# Designing a minibinder against a lipocalin-family domain

The target is a lipocalin/cytosolic fatty-acid binding domain-containing protein from Autobranchia.

Target sequence: MALAEIGSSIAGTWILVKNENLDDYLKEIGVNFVLRKIAAAASSTMIISVEGDQVRIITKGPKDSDHSFKLGEEVESNDPQDNPMKATVNWEDGKLITTAKPTEGSKAKATRVERRIEGDQLIMDVSVNAVMMRRIWKKK

Starting minibinder sequence: SPTPEEIIELIKKLFSFLKSLEAIKEAMELVLEEVEEEAAAGNTKEKEEQIAFAKQVIEVLEERIAQQ

Co-folded model of the target and the binder:
């Protein structure tokens, strides 16, 4: 059952330990160089939980977020620069997959996020266009 | 060259998560140091512009902190 698998594997409090290709990703989505350098040095905590029939994803860092999803249900969201998007979260092949698309008139770019467990780490791959970054997290 | 409006906009964004002008100034000083090190290793016009921008932001912050 998808929610049970998410709860036993992906759920938890995760501390960011490494970024790969973060600067190129942030350039691709138009982030100013000051903000890119601050992001590169920043700490971040991600809290993933299963609450009833929803998956809740909280991120704390330079920019906080708190979103809840029923699997397969499209919800309103924002990109890192507060451009509006709509996002859907699904569970497939041991991966928590977020797909997001800009709403009408938005400057956001279509984004895919894949979260999976590899050993004791959570691997988070974020892609826009031909650019992908990876964030690596350890359980708190 | 950056406009005063661009500098104020950046400071507002930084204030939303750093919560003080002093914390923003400290962060900007670290950014400036990093770009200066990059320029020493291989300077470009872009890095020169980034250094100038960071210095201008720091000057605005110093003025605002002095007025508190």
């Amino acid at each position: 059952m998808a929610l049970a698998e998410i709860g036993s594997s992906i759920a938890g409090t995760w501390i960011l330990v490494k970024n790969e290709n973060l600067d190129d990703y942030l350039k691709e989505i138009g982030v100013n160089f000051v903000l890119r350098k601050i992001a590169a040095a920043a700490s971040s905590t991600m809290i993933i939980s299963v609450e009833g029939d929803q998956v809740r994803i909280i991120t704390k860092g330079p920019k906080d977020s708190d979103h809840s999803f029923k699997l397969g249900e499209e919800v309103e969201s924002n990109d890192p620069q507060d451009n509006p998007m709509k996002a859907t979260v699904n569970w497939e092949d041991g991966k928590l997959i977020t797909t997001a698309k800009p709403t009408e008139g938005s400057k956001a770019k279509a984004t895919r996020v894949e979260r999976r467990i590899e050993g004791d780490q959570l691997i988070m791959d974020v892609s826009v266009n031909a650019v992908m970054m990876r964030r690596i997290w350890k359980k708190k | 060259s950056p406009t005063p409006e661009e500098i104020i906009e950046l400071i507002k964004k930084l204030f939303s998560f750093l919560k003080s002008l002093e914390a923003i100034k400290e962060a900007m000083e670290l950014v400036l140091e990093e770009v200066e090190e990059e320029a020493a290793a291989g300077n470009t016009k872009e890095k020169e512009e980034q250094i100038a921008f960071a210095k201008q932001v720091i000057e605005v912050l110093e003025e605002r902190i002095a007025q508190q």

Every structure and binding change described here is a computational prediction, not an experimental observation.

## Binder helices 1 and 2 and their connecting loop

Problem: Is it fair to say that A27I/V31A outperforms the parent sequence, here the starting design, in predicted binding?

Solution: No, it underperforms badly and is dropped. In binder helix 2, Val31 rests against target Phe33, Val34 and Lys37, while Ala27 has no regular partner. The variant cannot be placed reliably on the target. Shrinking Val31 may remove hydrophobic contact, and enlarging Ala27 may cause crowding, but this step cannot separate the two.

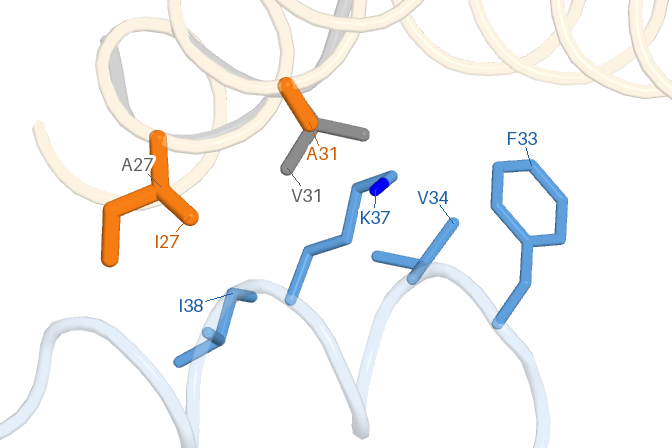
A27I/V31A overlaid on the parent pose near target Phe33, Val34, Lys37 and Ile38, with old side chains gray, new ones orange and target residues blue. The close-ups each come from a single predicted structure, whose polar contacts are dashed; the text goes by what most predictions agree on, which may be fewer bonds.

Problem: Does L10M/V35Q give the target a stronger partner than the parent sequence?

Solution: No, a much weaker one is predicted, so the starting design stays. Binder Leu10, in helix 1, meets target Val34 and Leu35, and binder Val35, in helix 2, meets target Phe33 and Lys37. No dependable binding arrangement emerges after the substitutions. Methionine remains hydrophobic, making polar glutamine beside an aromatic ring the likelier culprit.

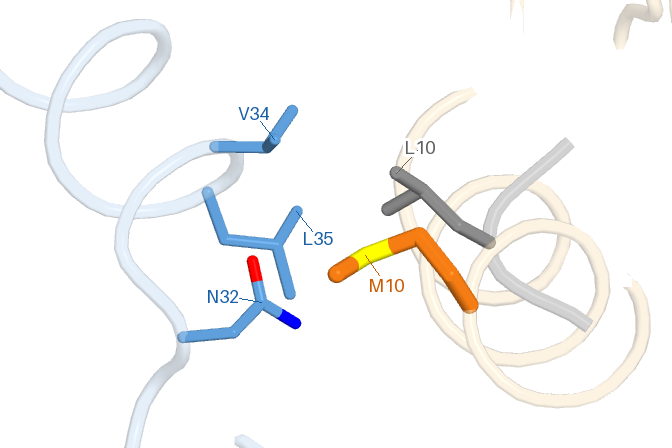
L10M beside target Asn32, Val34 and Leu35.

Problem: Does S16D/F17Y bring about stronger binding than the parent sequence offers?

Solution: Yes, stronger binding is predicted, and both substitutions join the parent sequence. In the binder loop, Tyr17 keeps phenylalanine's contacts with target Ile38 and Pro62 and adds Gly61. Position 16 has no lasting contact before or after, and binder Val31 loses target Val34. The slightly longer aromatic side chain may fit the target loop better, though neither substitution is tested alone.

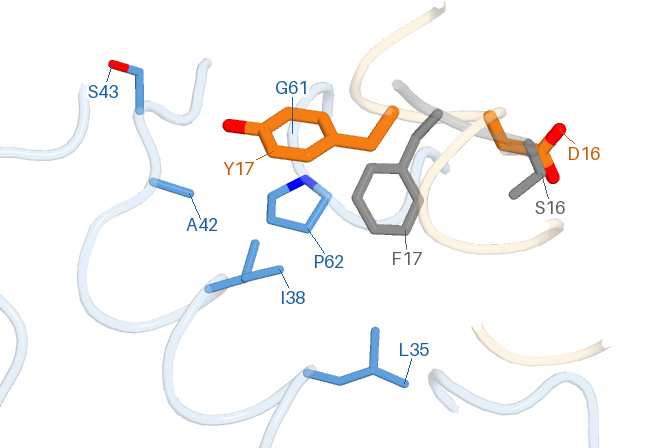
S16D/F17Y with target Ile38, Ala42, Gly61 and Pro62.

## Binder helix 3 and target Phe33

Problem: Does Q50E/I51V make this binder stickier to the target?

Solution: No, it is predicted to be about equally sticky, and the parent sequence stands. In binder helix 3, position 50 lies against target Phe33 as either glutamine or glutamate, plausibly because their shapes are so alike. Neither isoleucine nor valine at position 51 engages the target consistently.

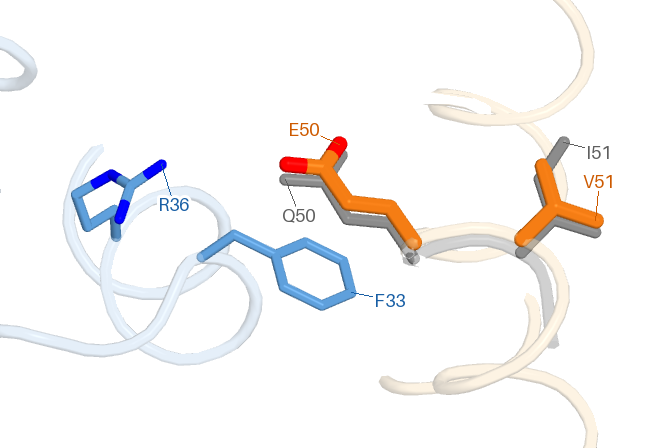
Q50E/I51V with target Phe33 and Arg36.

Problem: Imagine a binder that differs from the parent sequence only by E26A/Q50E. How would its affinity compare?

Solution: Predicted affinity is roughly unchanged, and neither substitution is kept. Binder position 26, in helix 2, has no regular target partner in either form, and Glu50 again preserves the contact with target Phe33. Both steps suggest that a negative charge is tolerated at position 50.

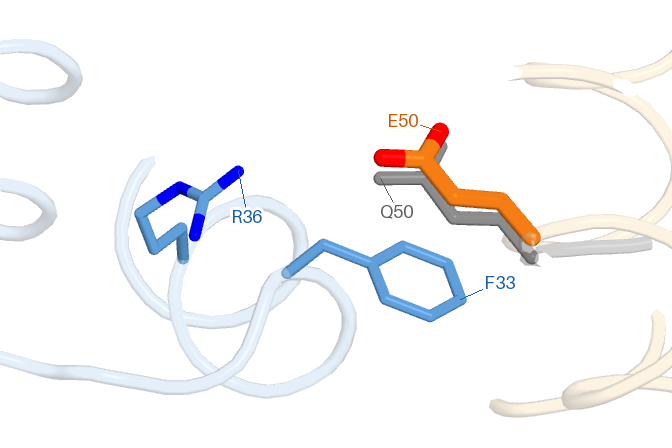
Q50E beside target Phe33 and Arg36.

## The binder loop and helical faces

Problem: Is the L10P/Y17D variant worse at binding than the parent sequence?

Solution: No, it is predicted to be equivalent, and it is not adopted. Binder Pro10 only grazes target Leu35, where leucine met both Val34 and Leu35. Asp17 gives up tyrosine's contacts with target Ile38, Gly61 and Pro62. The binder also moves: its Val35 leaves target Lys37, while its Ile7 reaches target Asn32, Val34 and Leu35. Those new contacts may offset the losses.

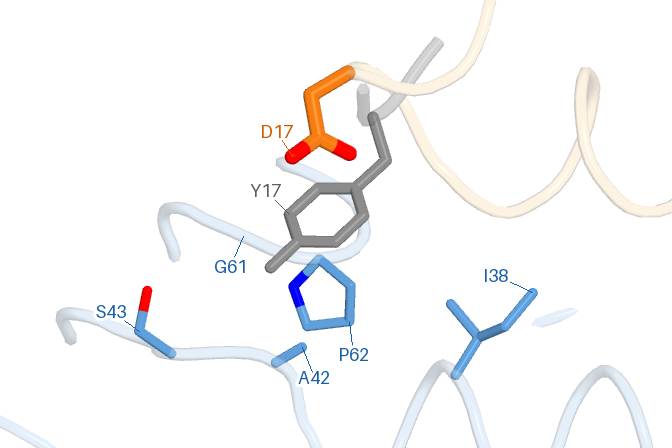
Y17D with target Ile38, Gly61 and Pro62.

Problem: Can we say that Y17M/V31D outperforms the parent sequence?

Solution: No, its predicted binding is far poorer, and it is discarded. In the parent sequence, Tyr17 lies along target Ile38, Gly61 and Pro62, and Val31 touches target Lys37. The variant finds no convincing placement. Although aspartate could pair with lysine, burying its charge near hydrophobic residues may cost more than that pairing returns. The previous step tolerates losing Tyr17, which also points toward V31D.

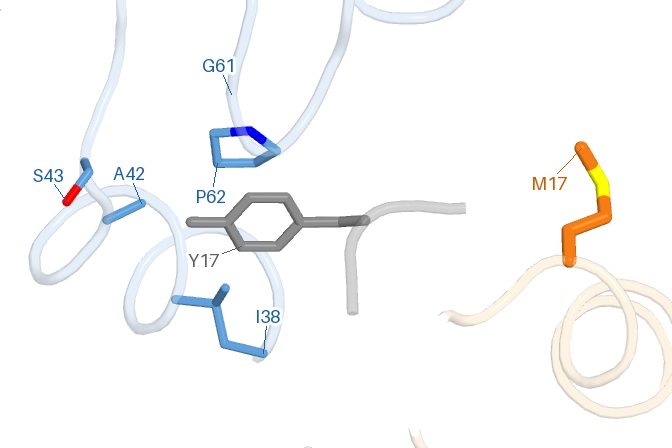
Y17M overlaid on the parent pose near target Ile38, Gly61 and Pro62.

Problem: Would L14W/E38V give the target a stronger partner?

Solution: No, a far weaker one is predicted, so the parent sequence remains. Binder Leu14, in helix 1, sits against target Leu35 and Ile38, while binder Glu38, in helix 2, forms a salt bridge with target Lys37. The variant's position is unresolved. Valine cannot form that bridge, and tryptophan may be too bulky, so either could contribute.

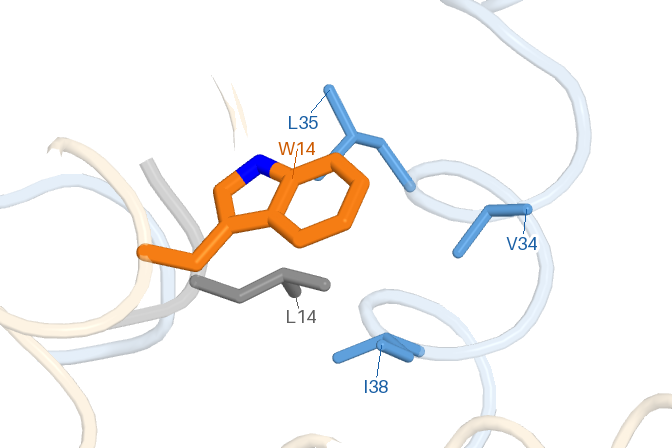
L14W overlaid on the parent pose near target Val34, Leu35 and Ile38.

Problem: Does A27D/V35D bring about stronger binding?

Solution: No, modelled binding weakens sharply, and the pair is rejected. In binder helix 2, Ala27 just brushes target Ile38, whereas Asp27 meets target Lys37. Asp35 loses valine's contacts with target Phe33 and Lys37. As the binder repositions, its Ile7 and Ile11 gain hydrophobic contacts while its Leu10 and Leu14 lose some. A carboxylate is probably a poor replacement for valine against the Phe33 ring.

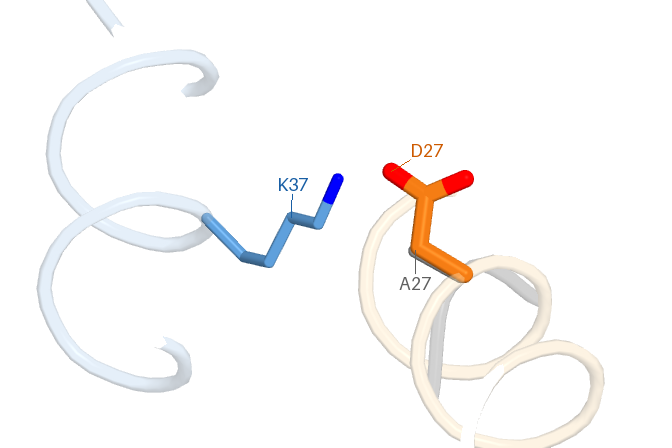
A27D beside target Lys37, with the parent binder overlaid on the new pose.

Problem: Does A27P/M28F make the binder stickier?

Solution: No, it is predicted to be much less sticky and is set aside. Binder Met28 ordinarily contacts target Val34, next to Ala27's light touch on target Ile38. No trustworthy complex emerges for the variant. Proline may disrupt the backbone hydrogen bonds of helix 2, and rigid phenylalanine may not fit where flexible methionine does.

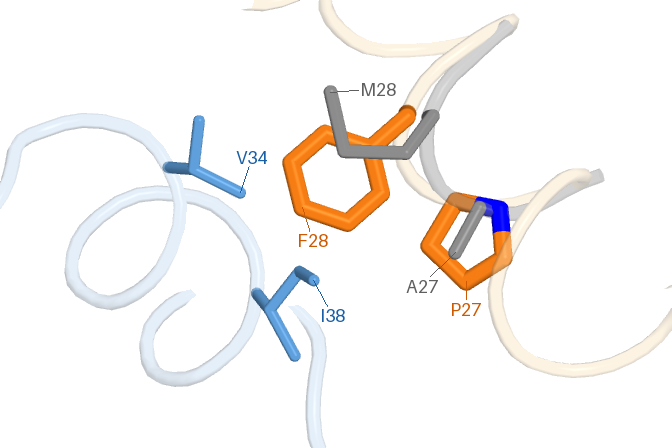
A27P/M28F overlaid on the parent pose near target Val34 and Ile38.

Problem: Suppose the only changes to the parent sequence are M28W/Q50W. How would affinity compare?

Solution: Computed affinity is far lower, so neither is carried forward. Binder Met28 and Gln50 meet neighbouring target residues, Val34 and Phe33 respectively, and with two tryptophans the binder has no clear resting place. The large rings may hold the helices away from the surface they need to touch.

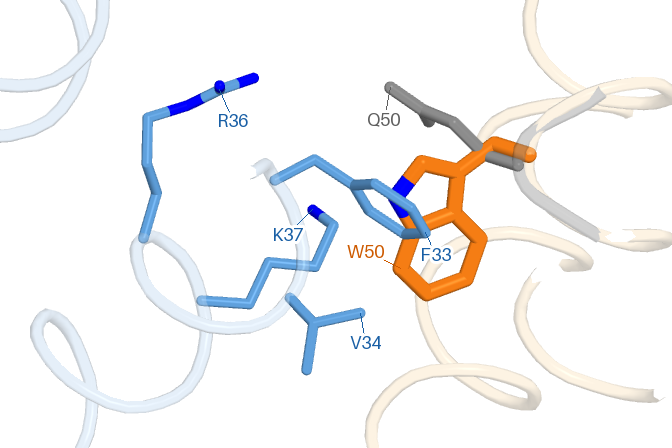
Q50W overlaid on the parent pose near target Phe33, Val34, Arg36 and Lys37.

Problem: Is K13T/F53P worse at binding than the parent sequence?

Solution: Yes, it is predicted to be far worse, and the parent sequence holds. Binder Lys13, in helix 1, only skims target Leu35, but Phe53, in helix 3, covers target Phe33 and Val34. The variant's contacts cannot be assigned reliably. Proline removes an aromatic ring and may distort helix 3, making F53P the more plausible cause.

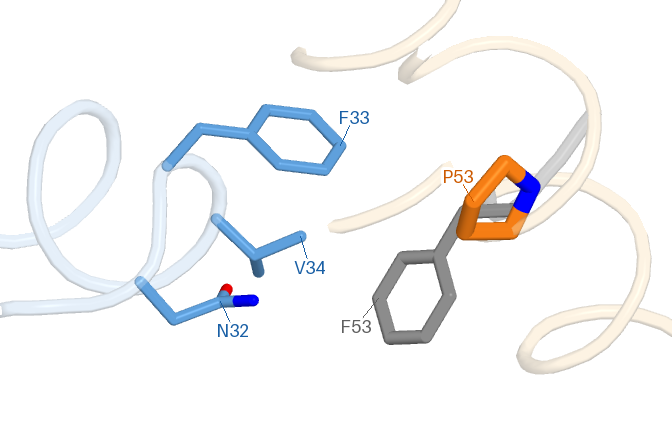
F53P overlaid on the parent pose near target Asn32, Phe33 and Val34.

## Around the target helix and its neighbouring loops

Problem: Is it accurate to say that L14R/E34D outperforms the parent sequence?

Solution: Yes, it does in predicted binding, and it becomes the new parent sequence. Where binder Leu14 meets target Leu35 and Ile38, Arg14 lies along target Pro80 and Gln81 and hydrogen-bonds to the Pro80 backbone. In helix 2, the shorter Asp34 retains glutamate's contact and salt bridge with target Lys37.

The binder also settles differently. Its Ile7 gains target Asn32 and Val34, and its Ile11 gains target Ile38, while its Leu10 loses target Val34 and its Tyr17 loses target Ile38 and Gly61. Arginine's reach and hydrogen-bond donors plausibly suit the target loop, but the gain belongs to the pair of substitutions.

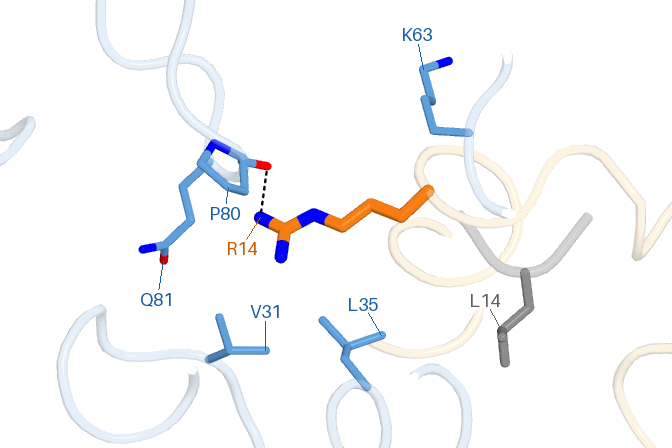
L14R with target Leu35, Lys63, Pro80 and Gln81, with the earlier binder overlaid on the new pose.

Problem: Does R14L/V35F offer the target a stronger partner than this parent sequence?

Solution: No, a much weaker one is expected, so Arg14 and Val35 stay. The variant adopts no well-defined position. Leucine's side chain cannot hydrogen-bond to target Pro80, and phenylalanine may crowd target Phe33 and Lys37, where binder Val35 fits. Since earlier designs accommodate Leu14, the larger residue at position 35 is the stronger suspect.

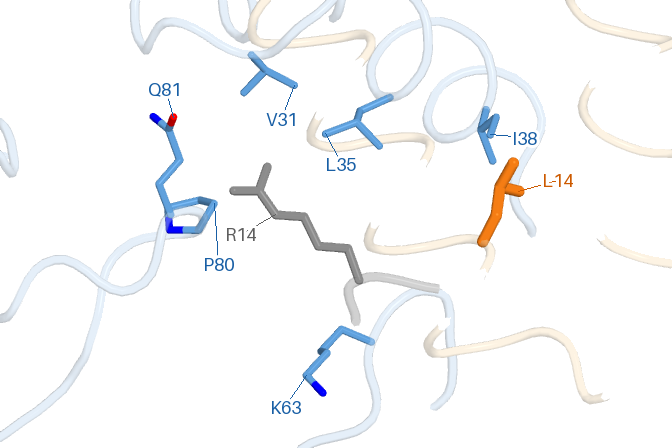
R14L overlaid on the parent pose near target Leu35, Ile38, Pro80 and Gln81.

Problem: Does stronger binding result from Q50S/F53L?

Solution: No, predicted binding weakens greatly, and the pair is dropped. Both smaller helix 3 residues still touch target Phe33, but Leu53 lacks phenylalanine's contact with target Val34. Farther away, binder Asp16 loses its contact and hydrogen bond with target Asp64, and binder Tyr17 loses target Ala42. Reduced bulk on helix 3 may therefore loosen the fit as far away as the loop.

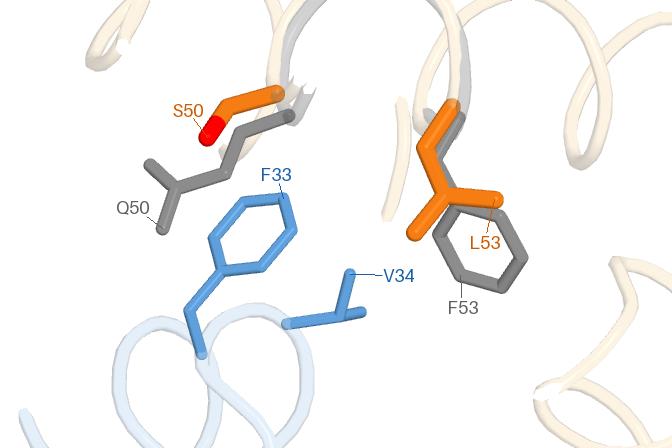
Q50S/F53L beside target Phe33 and Val34.

Problem: Does Y17L/A27I make this binder stickier?

Solution: No, it is predicted to be less sticky, and the parent sequence is retained. Binder Leu17 fails to keep tyrosine's contacts with target Ala42 and Pro62, while position 27 meets target Ile38 as either alanine or isoleucine. Binder Asp16 also loses contact with target Asp64, and binder Val31 with target Ile38. In this arrangement, leucine may be too short to stand in for the ring.

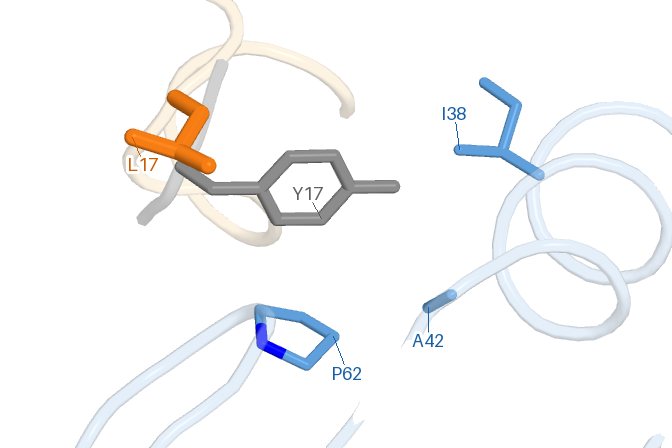
Y17L with target Ile38, Ala42 and Pro62.

Problem: Picture the parent sequence carrying only Y17L/Q50I. How would its affinity compare?

Solution: Predicted affinity is lower, and neither substitution is kept. Binder Ile50 meets target Phe33 as glutamine does, but Leu17 loses target Ala42 and scarcely reaches Pro62. The hydrogen bond from binder Arg14 to target Pro80 disappears, as do contacts of binder Val31 with target Ile38 and binder Val35 with target Lys37. Y17L is common to these two steps, which implicates it without isolating it.

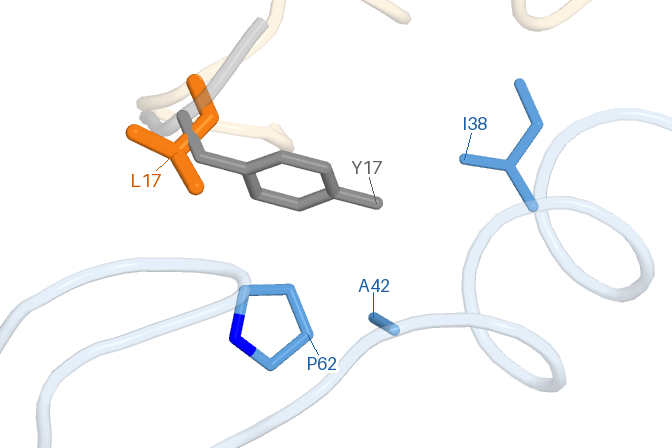
Y17L near target Ile38, Ala42 and Pro62.

## The whole interface

The best design carries L14R/S16D/F17Y/E34D. It is predicted to bind far better than the starting design, and its interface is modelled with confidence.

Final sequence: SPTPEEIIELIKKRFDYLKSLEAIKEAMELVLEDVEEEAAAGNTKEKEEQIAFAKQVIEVLEERIAQQ

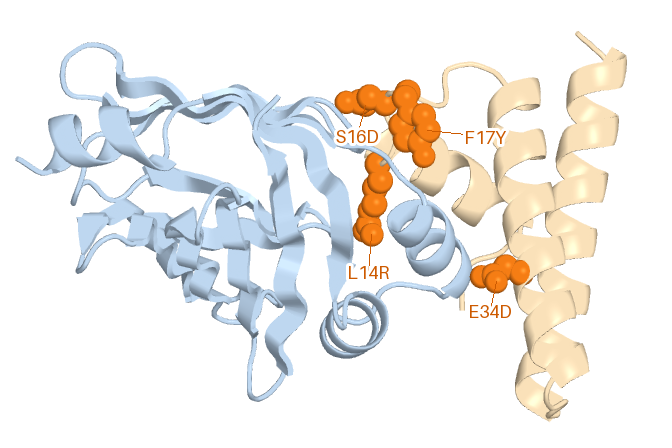
The final complex, with the target pale blue, the binder pale orange and the L14R/S16D/F17Y/E34D side chains as orange spheres.

The predictions favor a close, largely hydrophobic fit around target Phe33, Val34, Leu35 and Ile38. The binder supplies it through Ile7, Leu10 and Ile11 in helix 1, Phe15 in the loop, and Ala27, Met28, Val31 and Val35 in helix 2. Helix 3 adds the Phe53 ring and Gln50, where glutamate is also tolerated. Acidic side chains at binder positions 34 and 38 pair with target Lys37.

At the target loops, the favored design adds polar contacts and an aromatic ring. Binder Lys13 forms a salt bridge with target Asp82, and Arg14 hydrogen-bonds to the backbone of target Pro80. Binder Asp16 pairs with target Lys63 and hydrogen-bonds to the backbone at Pro62 and Asp64, despite the like charge of Asp64. Binder Tyr17 covers target Ala42 and Pro62 and appears preferable to leucine, although an earlier variant rearranges and does without it.

Because substitutions come in pairs, the cautions are inferences. The predictions argue against shrinking or charging binder Val31, making Val35 polar or bulky, enlarging Ala27, putting large rings at positions 14, 28 or 50, and giving up Glu38 or Phe53. They also disfavor proline at the tested sites in helices 2 and 3. Overall, they favor snug nonpolar side chains against the target helix, with charges and hydrogen bonds placed around the edge.